# Fitting a helical minibinder to a cold-shock domain

How do you cover a surface that mixes exposed aromatic rings with charges of both signs? The target, a cold-shock domain (CSD) protein from Fructilactobacillus, displays phenylalanines and a histidine on its strands, while nearby loops carry arginine, glutamate and glutamine. A binder has to shield the greasy parts without leaving the polar ones buried and unpaired.

Target sequence: MEGKIKSYDNSRGFGYIVDPEGNDVFMHITGIISGTPKAIQVGDVVKFVKAKGEQGFQAAKIELAR

Starting binder, 81 residues: SRLEKEILRLLREVAALIREFLDEQGYDLRGMGPNEENLEEDFIIFTQIVEILLFQDPGNPIVREIKRVFKRAKRVWKRRQ

In silico complex, binder last:
């Protein structure tokens, strides 16, 4: 699915993506499979997979959309 | 406290393993580690990171080690509650 970076704390390596339904999805640098962590900016459109865990949904397999 | 110190020690160990995993992919994440100023926030963030890793690469030996160490941290966390 696609979503948009809502926030990203470079010093801590985590942030949130807004999915097509408007839900916030946790993201972390470990979930980014292409590009560099510094390439990610608030407002970027990304492709990702939602992973369900104990704390809700996390974004996995994150890559910049073109 | 003693339990808090043990949780932080275990989270530092998890962070080191996560850095090892990322080094295999060419990333240098020197800021990766617990904040140590808000243990509850640290624990939640590490829980979510471990869940991402298990979803993406559950068969990776480093990810399996991360799971094992974090499970010990979860056990200590429950005792603190």
């Amino acid at each position: 699915m696609e979503g948009k970076i809502k926030s990203y704390d470079n010093s801590r390596g985590f942030g949130y993506i807004v999915d097509p339904e408007g839900n916030d999805v946790f993201m972390h640098i470990t979930g980014i499979i292409s590009g560099t962590p510094k390439a990610i900016q608030v407002g970027d459109v990304v492709k990702f997979v939602k992973a369900k865990g104990e704390q809700g949904f996390q974004a996995a397999k994150i890559e910049l959309a073109r | 406290s003693r339990l808090e110190k043990e949780i932080l020690r275990l989270l530092r160990e998890v962070a080191a393993l996560i850095r090892e995993f990322l080094d295999e992919q060419g990333y240098d994440l020197r800021g990766m580690g617990p904040n140590e100023e808000n243990l509850e926030e640290d624990f939640i963030i590490f829980t979510q990171i471990v869940e991402i890793l298990l979803f993406q690469d559950p068969g990776n030996p480093i990810v399996r080690e991360i799971k094992r160490v974090f499970k010990r941290a979860k056990r200590v966390w429950k005792r603190r509650q």

Every structure and binding outcome here is a computational prediction, not a measurement.

At the start, the binder's second helix lies across the target's strands, with helix 1 and the following loop beside target I29 and T30. Each candidate is made from, and compared with, the best design so far, called the parent sequence. Changes are always in the binder.

## Helix 1 and the central helix

The first candidate combines L3Y, F21W and L22F in helix 1, and predicted affinity improves over the parent sequence. Binder positions 3 and 21 make no lasting target contact before or after, and F22 rests on target T30 where leucine reached both I29 and T30. These contacts don't explain the gain, and no single change can claim it. All three carry forward.

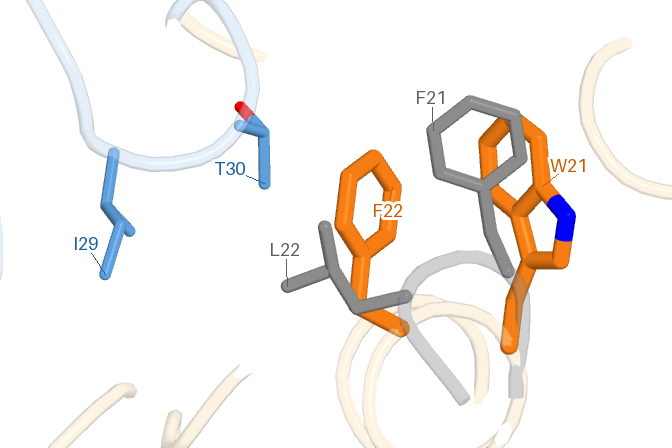
L22F and F21W near target I29 and T30, with old side chains in gray, new ones in orange and target residues in blue. Throughout, dashed lines are the polar contacts of just the one model drawn; some don't hold up in repeat predictions, and the text doesn't count them.

The Q48E variant, in helix 2, looks like a worse binder than the parent sequence in the model. Glutamate keeps glutamine's packing against target F26, Q55 and Q58, and even adds a hydrogen bond to Q58. Partly burying a charge may cost more than that bond repays, and Q48 stays.

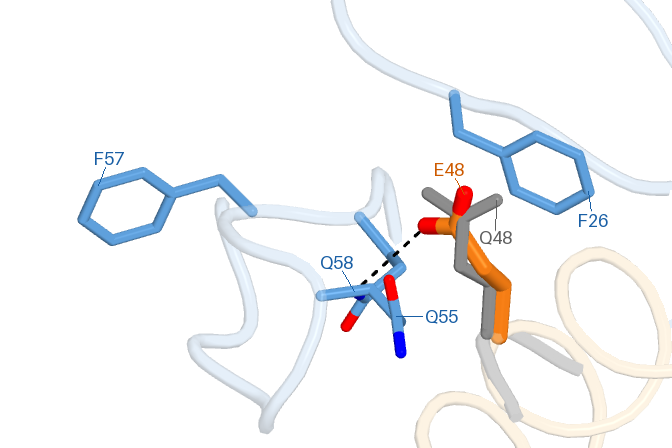
Q48E among target F26, Q55, F57 and Q58.

For E51A, one turn along, the computed binding call is a gain. The binder's glutamate lay against target G53, close to the negative charge of target E54, whereas alanine only grazes target A51, G53 and Q58. Relief from repulsion is the likely benefit, and the alanine is kept.

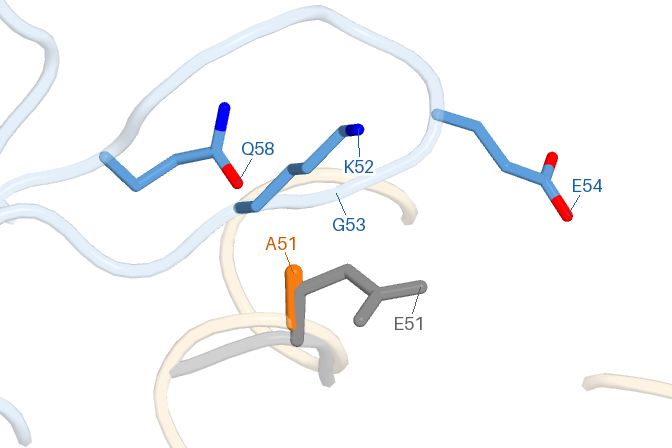
E51A beside target K52, G53, E54 and Q58.

With N38R, in the loop before helix 2, modelled affinity rises. Asparagine had no regular partner, and arginine sits near target R12, a like-charge pairing that hardly explains an improvement. Elsewhere, binder W21, F22 and Q56 pick up contacts with target T30, I29 and K61 respectively, while binder L29 eases off I29, so the interface may have settled differently. R38 joins the parent sequence.

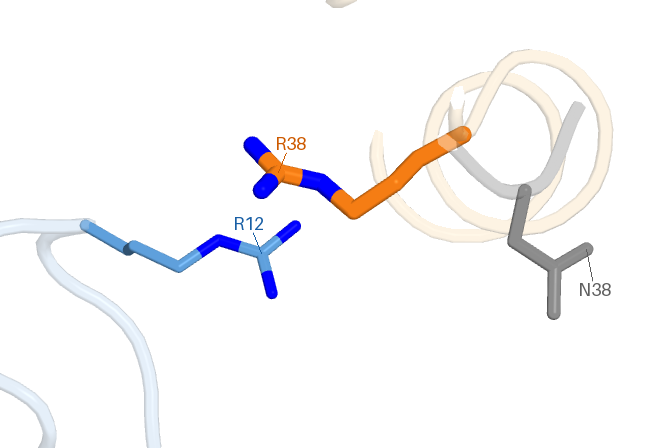
N38R next to target R12.

A candidate with D42S, Q48L and A51D, all in helix 2, is predicted to be a far worse binder. Serine gives up a salt bridge to target R12, leucine keeps glutamine's neighbors but lacks its polar tip, and aspartate returns a negative charge near target E54, despite hydrogen bonding to its backbone. Any of these could contribute, and none is kept.

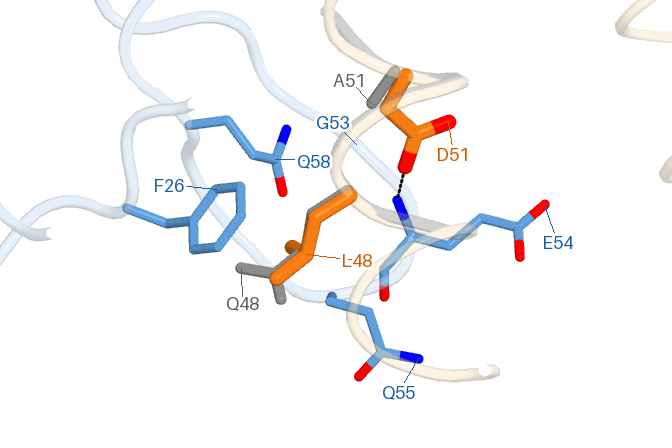
Q48L and A51D with target F26, G53, E54, Q55 and Q58.

The predicted call for Y27Q, T47R and Q48Y together is a loss. Binder loop position 27 only brushes the target with either residue, and arginine leans on target Q55 as threonine did. Tyrosine at 48 keeps target F26 and Q58 but loses Q55, as does binder I44, so the bulkier helix face may fit less well.

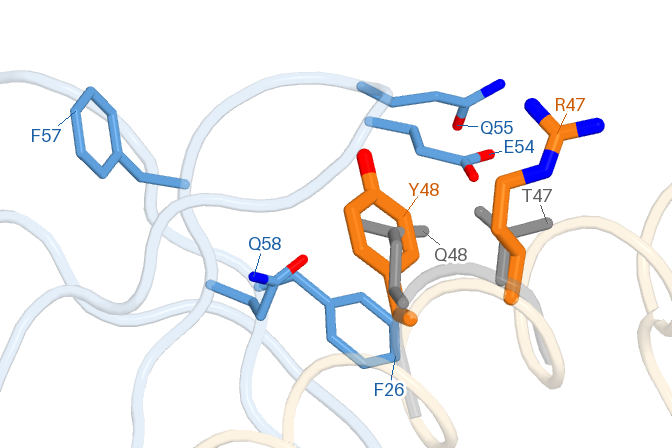
Q48Y and T47R near target F26, Q55 and Q58.

## The two ends of helix 2

With E41M, predicted affinity falls far below that of the parent sequence. E41, early in the binder's second helix, forms a salt bridge with target R12 that neutral methionine cannot make. That is a plausible cause, though the model cannot place this candidate reliably enough to show new contacts.

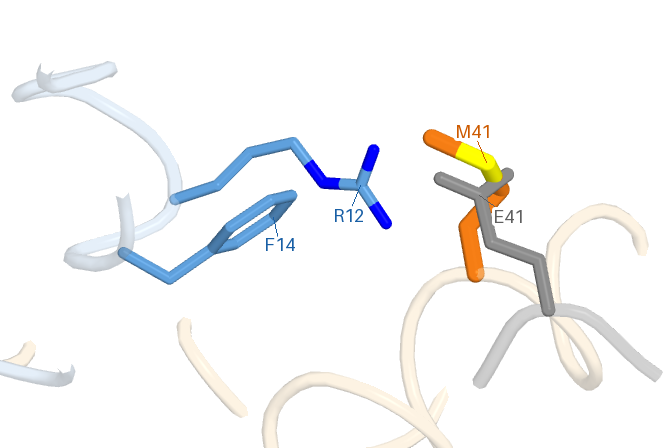
E41M laid onto the parent's pose, near target R12 and F14.

The variant carrying Q48F, F55Y and Q56N looks like a much weaker binder in the prediction. In the parent, F55 covers target V49, A51, A60 and K61, while Q56 hydrogen bonds to the backbone of target T30 and K61. Shorter asparagine might not reach, and the other changes add bulk, but without a trustworthy pose the cause stays open.

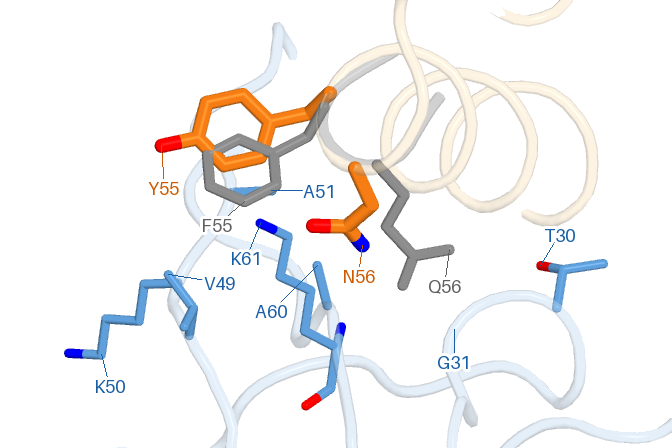
Q56N and F55Y overlaid on the parent's pose, with target T30, V49, A51, A60 and K61.

## Around target H28, I29 and T30

For Y27V, in the binder's loop, the modelled call is a loss. Tyrosine only skimmed target G35, while valine settles against target I29 and P37. Binder L29 also regains target I29, but binder W21 and F22 lose their contacts with T30 and I29 respectively. The loop seems to gain packing at the expense of helix 1.

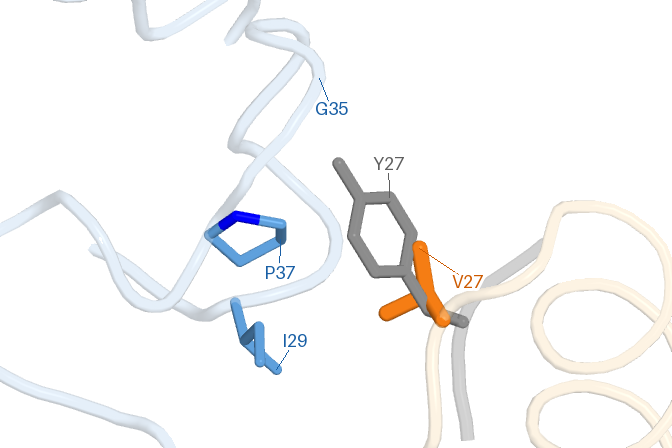
Y27V beside target I29, G35 and P37.

F22L restores the starting residue in helix 1, and computed affinity drops sharply. Phenylalanine lay against target I29 and T30, and the leucine candidate has no dependable pose. In this parent sequence, the larger ring may be needed to support that edge of the interface.

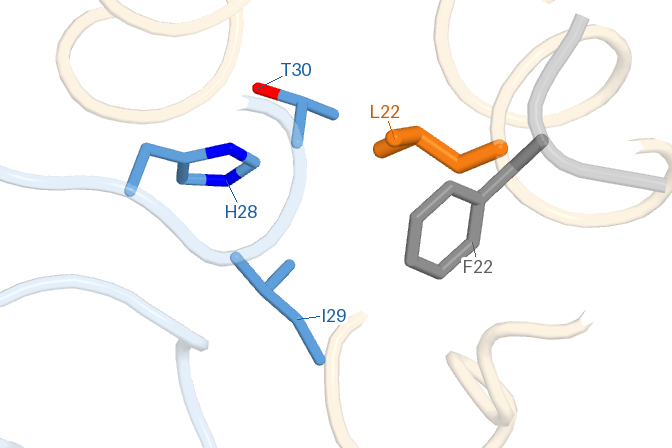
F22L superimposed on the parent's pose, near target H28, I29 and T30.

The M32L loop variant is expected to bind less well than the parent sequence. Both side chains make only glancing contact with target H28, so the contacts leave the difference unexplained. Methionine stays.

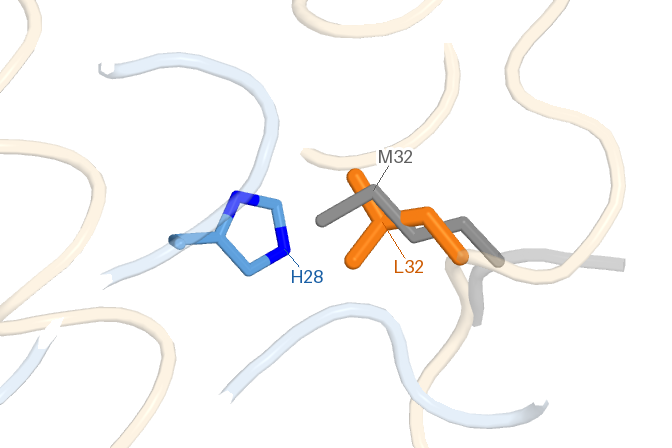
M32L next to target H28.

The computed call for L29Q, I52V and L53V is a large loss. Binder position 29 still just grazes target I29, and position 53 still meets target T30. At 52, valine keeps target Q58 but trades F26 for T30. Thinner coverage of the aromatic surface may matter, although these changes are only tested together.

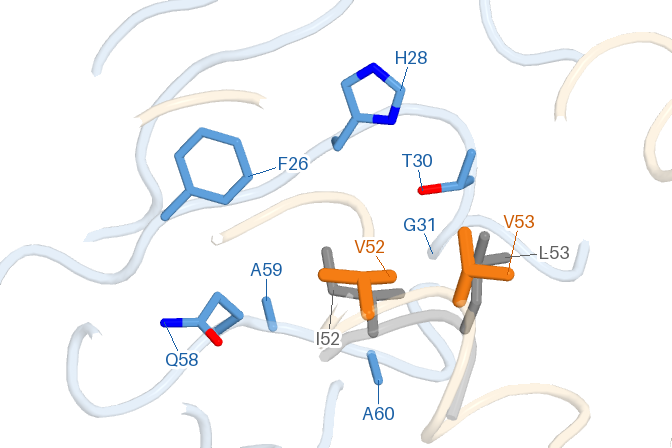
I52V and L53V over target F26, H28, T30 and Q58.

## Helix 2 and its charged flanks

With E41I, L53F and F55Y, predicted affinity is greatly diminished. The new aromatic residues keep the same target neighbors, while isoleucine loses the salt bridge to target R12 and finds no replacement. That echoes E41M, though the other two changes could share responsibility.

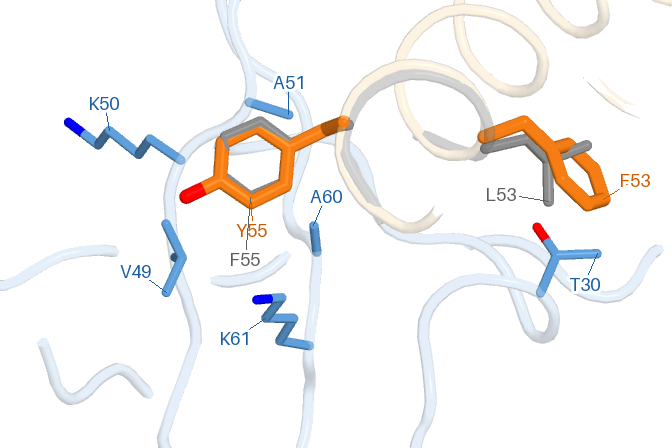
F55Y and L53F with target T30, V49, A51, A60 and K61.

The Q48E, A51V and K74V candidate looks far worse than the parent sequence in the model, which finds no reliable placement for it. Q48E is already unfavorable alone. On top of that, valine enlarges binder position 51, and K74V removes the helix 3 lysine that paired with target E54.

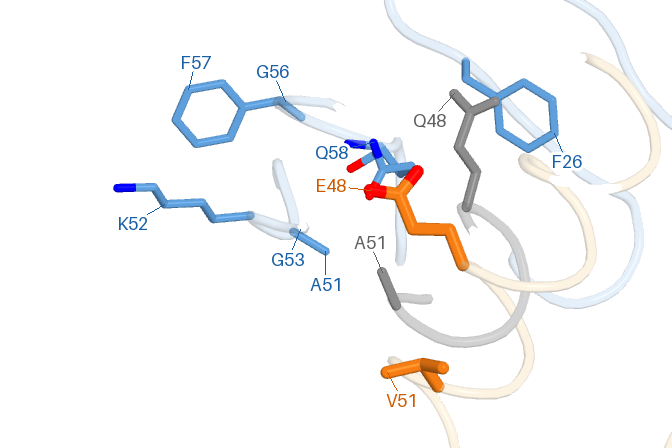
Q48E and A51V laid onto the parent's pose, near target F26, G53 and Q58.

For Q48P, the predicted call is a heavy loss. Glutamine sat against target F26, Q55 and Q58, and the new pose is too uncertain to read. Proline lacks the backbone NH that a helix relies on, so it probably distorts the binder's main contact helix.

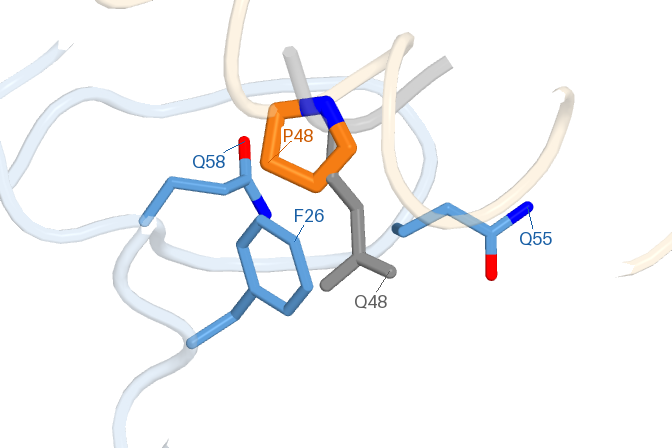
Q48P overlaid on the parent's pose, with target F26, Q55 and Q58.

With E41D, modelled affinity falls steeply, and no convincing complex emerges. Aspartate keeps the charge that paired with target R12 but is one carbon shorter. Taken with the methionine and isoleucine candidates, this suggests that binder position 41 needs both charge and reach.

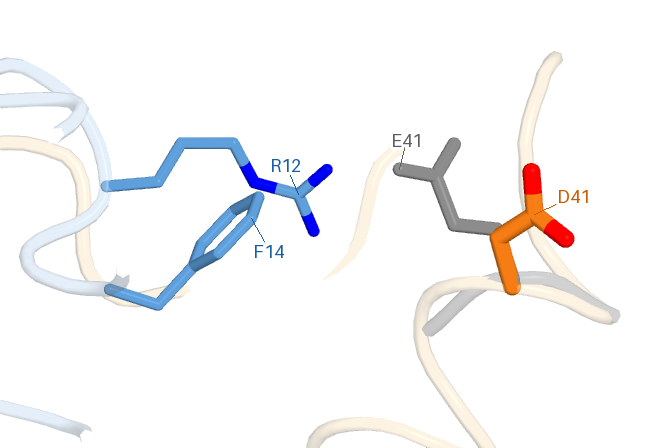
E41D near target R12 and F14.

## The loop between helices 1 and 2

The R38Y variant is predicted to be a much poorer binder than the parent sequence. Tyrosine removes the like-charge pairing with target R12 and makes no persistent contact, while binder L29 returns to target I29. Again, the contacts don't explain the preference for arginine, which stays.

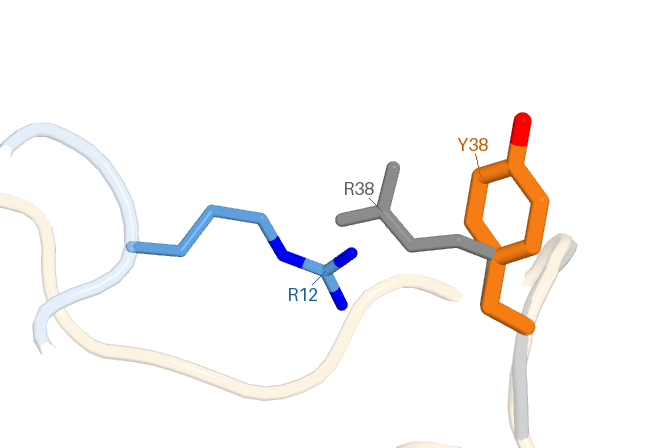
R38Y beside target R12.

For E4D, F22L and L29Y together, the computed call is a gain. Where binder L29 merely brushed target I29, tyrosine packs against target G13 and I29 and hydrogen bonds to the backbone of target N10, S11 and G13. Binder Y27 and M32 add hydrogen bonds to the backbone of target I32 and S11 respectively. L22 covers target I29 and T30 as phenylalanine did, and position 4 stays off the interface.

Since F22L alone is strongly unfavorable, a better anchored loop may be what makes leucine acceptable, though no candidate isolates L29Y. All three changes are kept.

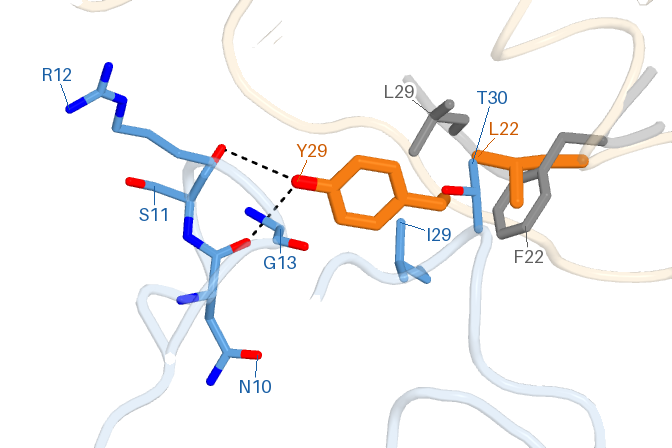
L29Y and F22L with target N10, S11, R12, G13, I29 and T30.

## The whole interface

That candidate is the best design overall, predicted to bind far better than the start. It carries L3Y, E4D, F21W, L29Y, N38R and E51A, with position 22 back at leucine.

Final sequence: SRYDKEILRLLREVAALIREWLDEQGYDYRGMGPNEERLEEDFIIFTQIVAILLFQDPGNPIVREIKRVFKRAKRVWKRRQ

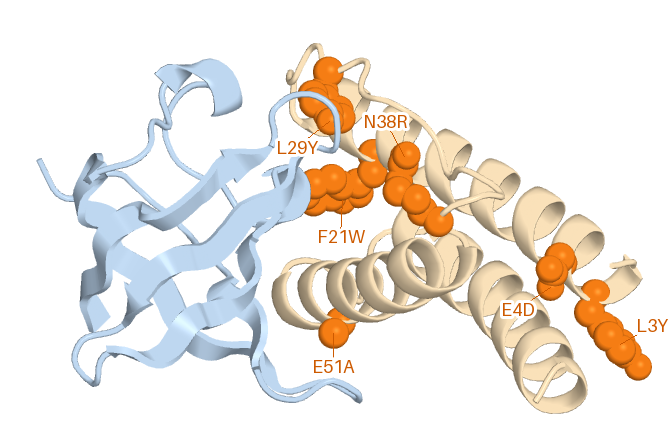
The final complex, with the target in pale blue, the binder in pale orange and side chains that differ from the start as orange spheres.

For this target, the predictions favor a helix with a hydrophobic face. Binder I45, I49 and I52 cover the patch formed by target F14, F26 and H28, and binder F55 sits on target V49, A51 and A60. Glutamine suits position 48, where glutamate and proline each lower predicted affinity, and binder Q56 supplies hydrogen bonds to the target's backbone.

At the flanks, the favored design pairs binder E41 and D42 with target R12, and binder K74 with target E54. Position 51 does best small and neutral, and position 38 prefers arginine for reasons that remain unclear. Binder W21 and L22 cover the edge at target I29 and T30, alongside a loop whose Y27 and Y29 bond to the target's backbone.

The predictions argue against shortening or neutralizing binder E41, placing an acid beside target E54, or breaking the central helix. They also caution against trimming binder position 22 on its own, since what fits there appears to depend on the neighboring loop.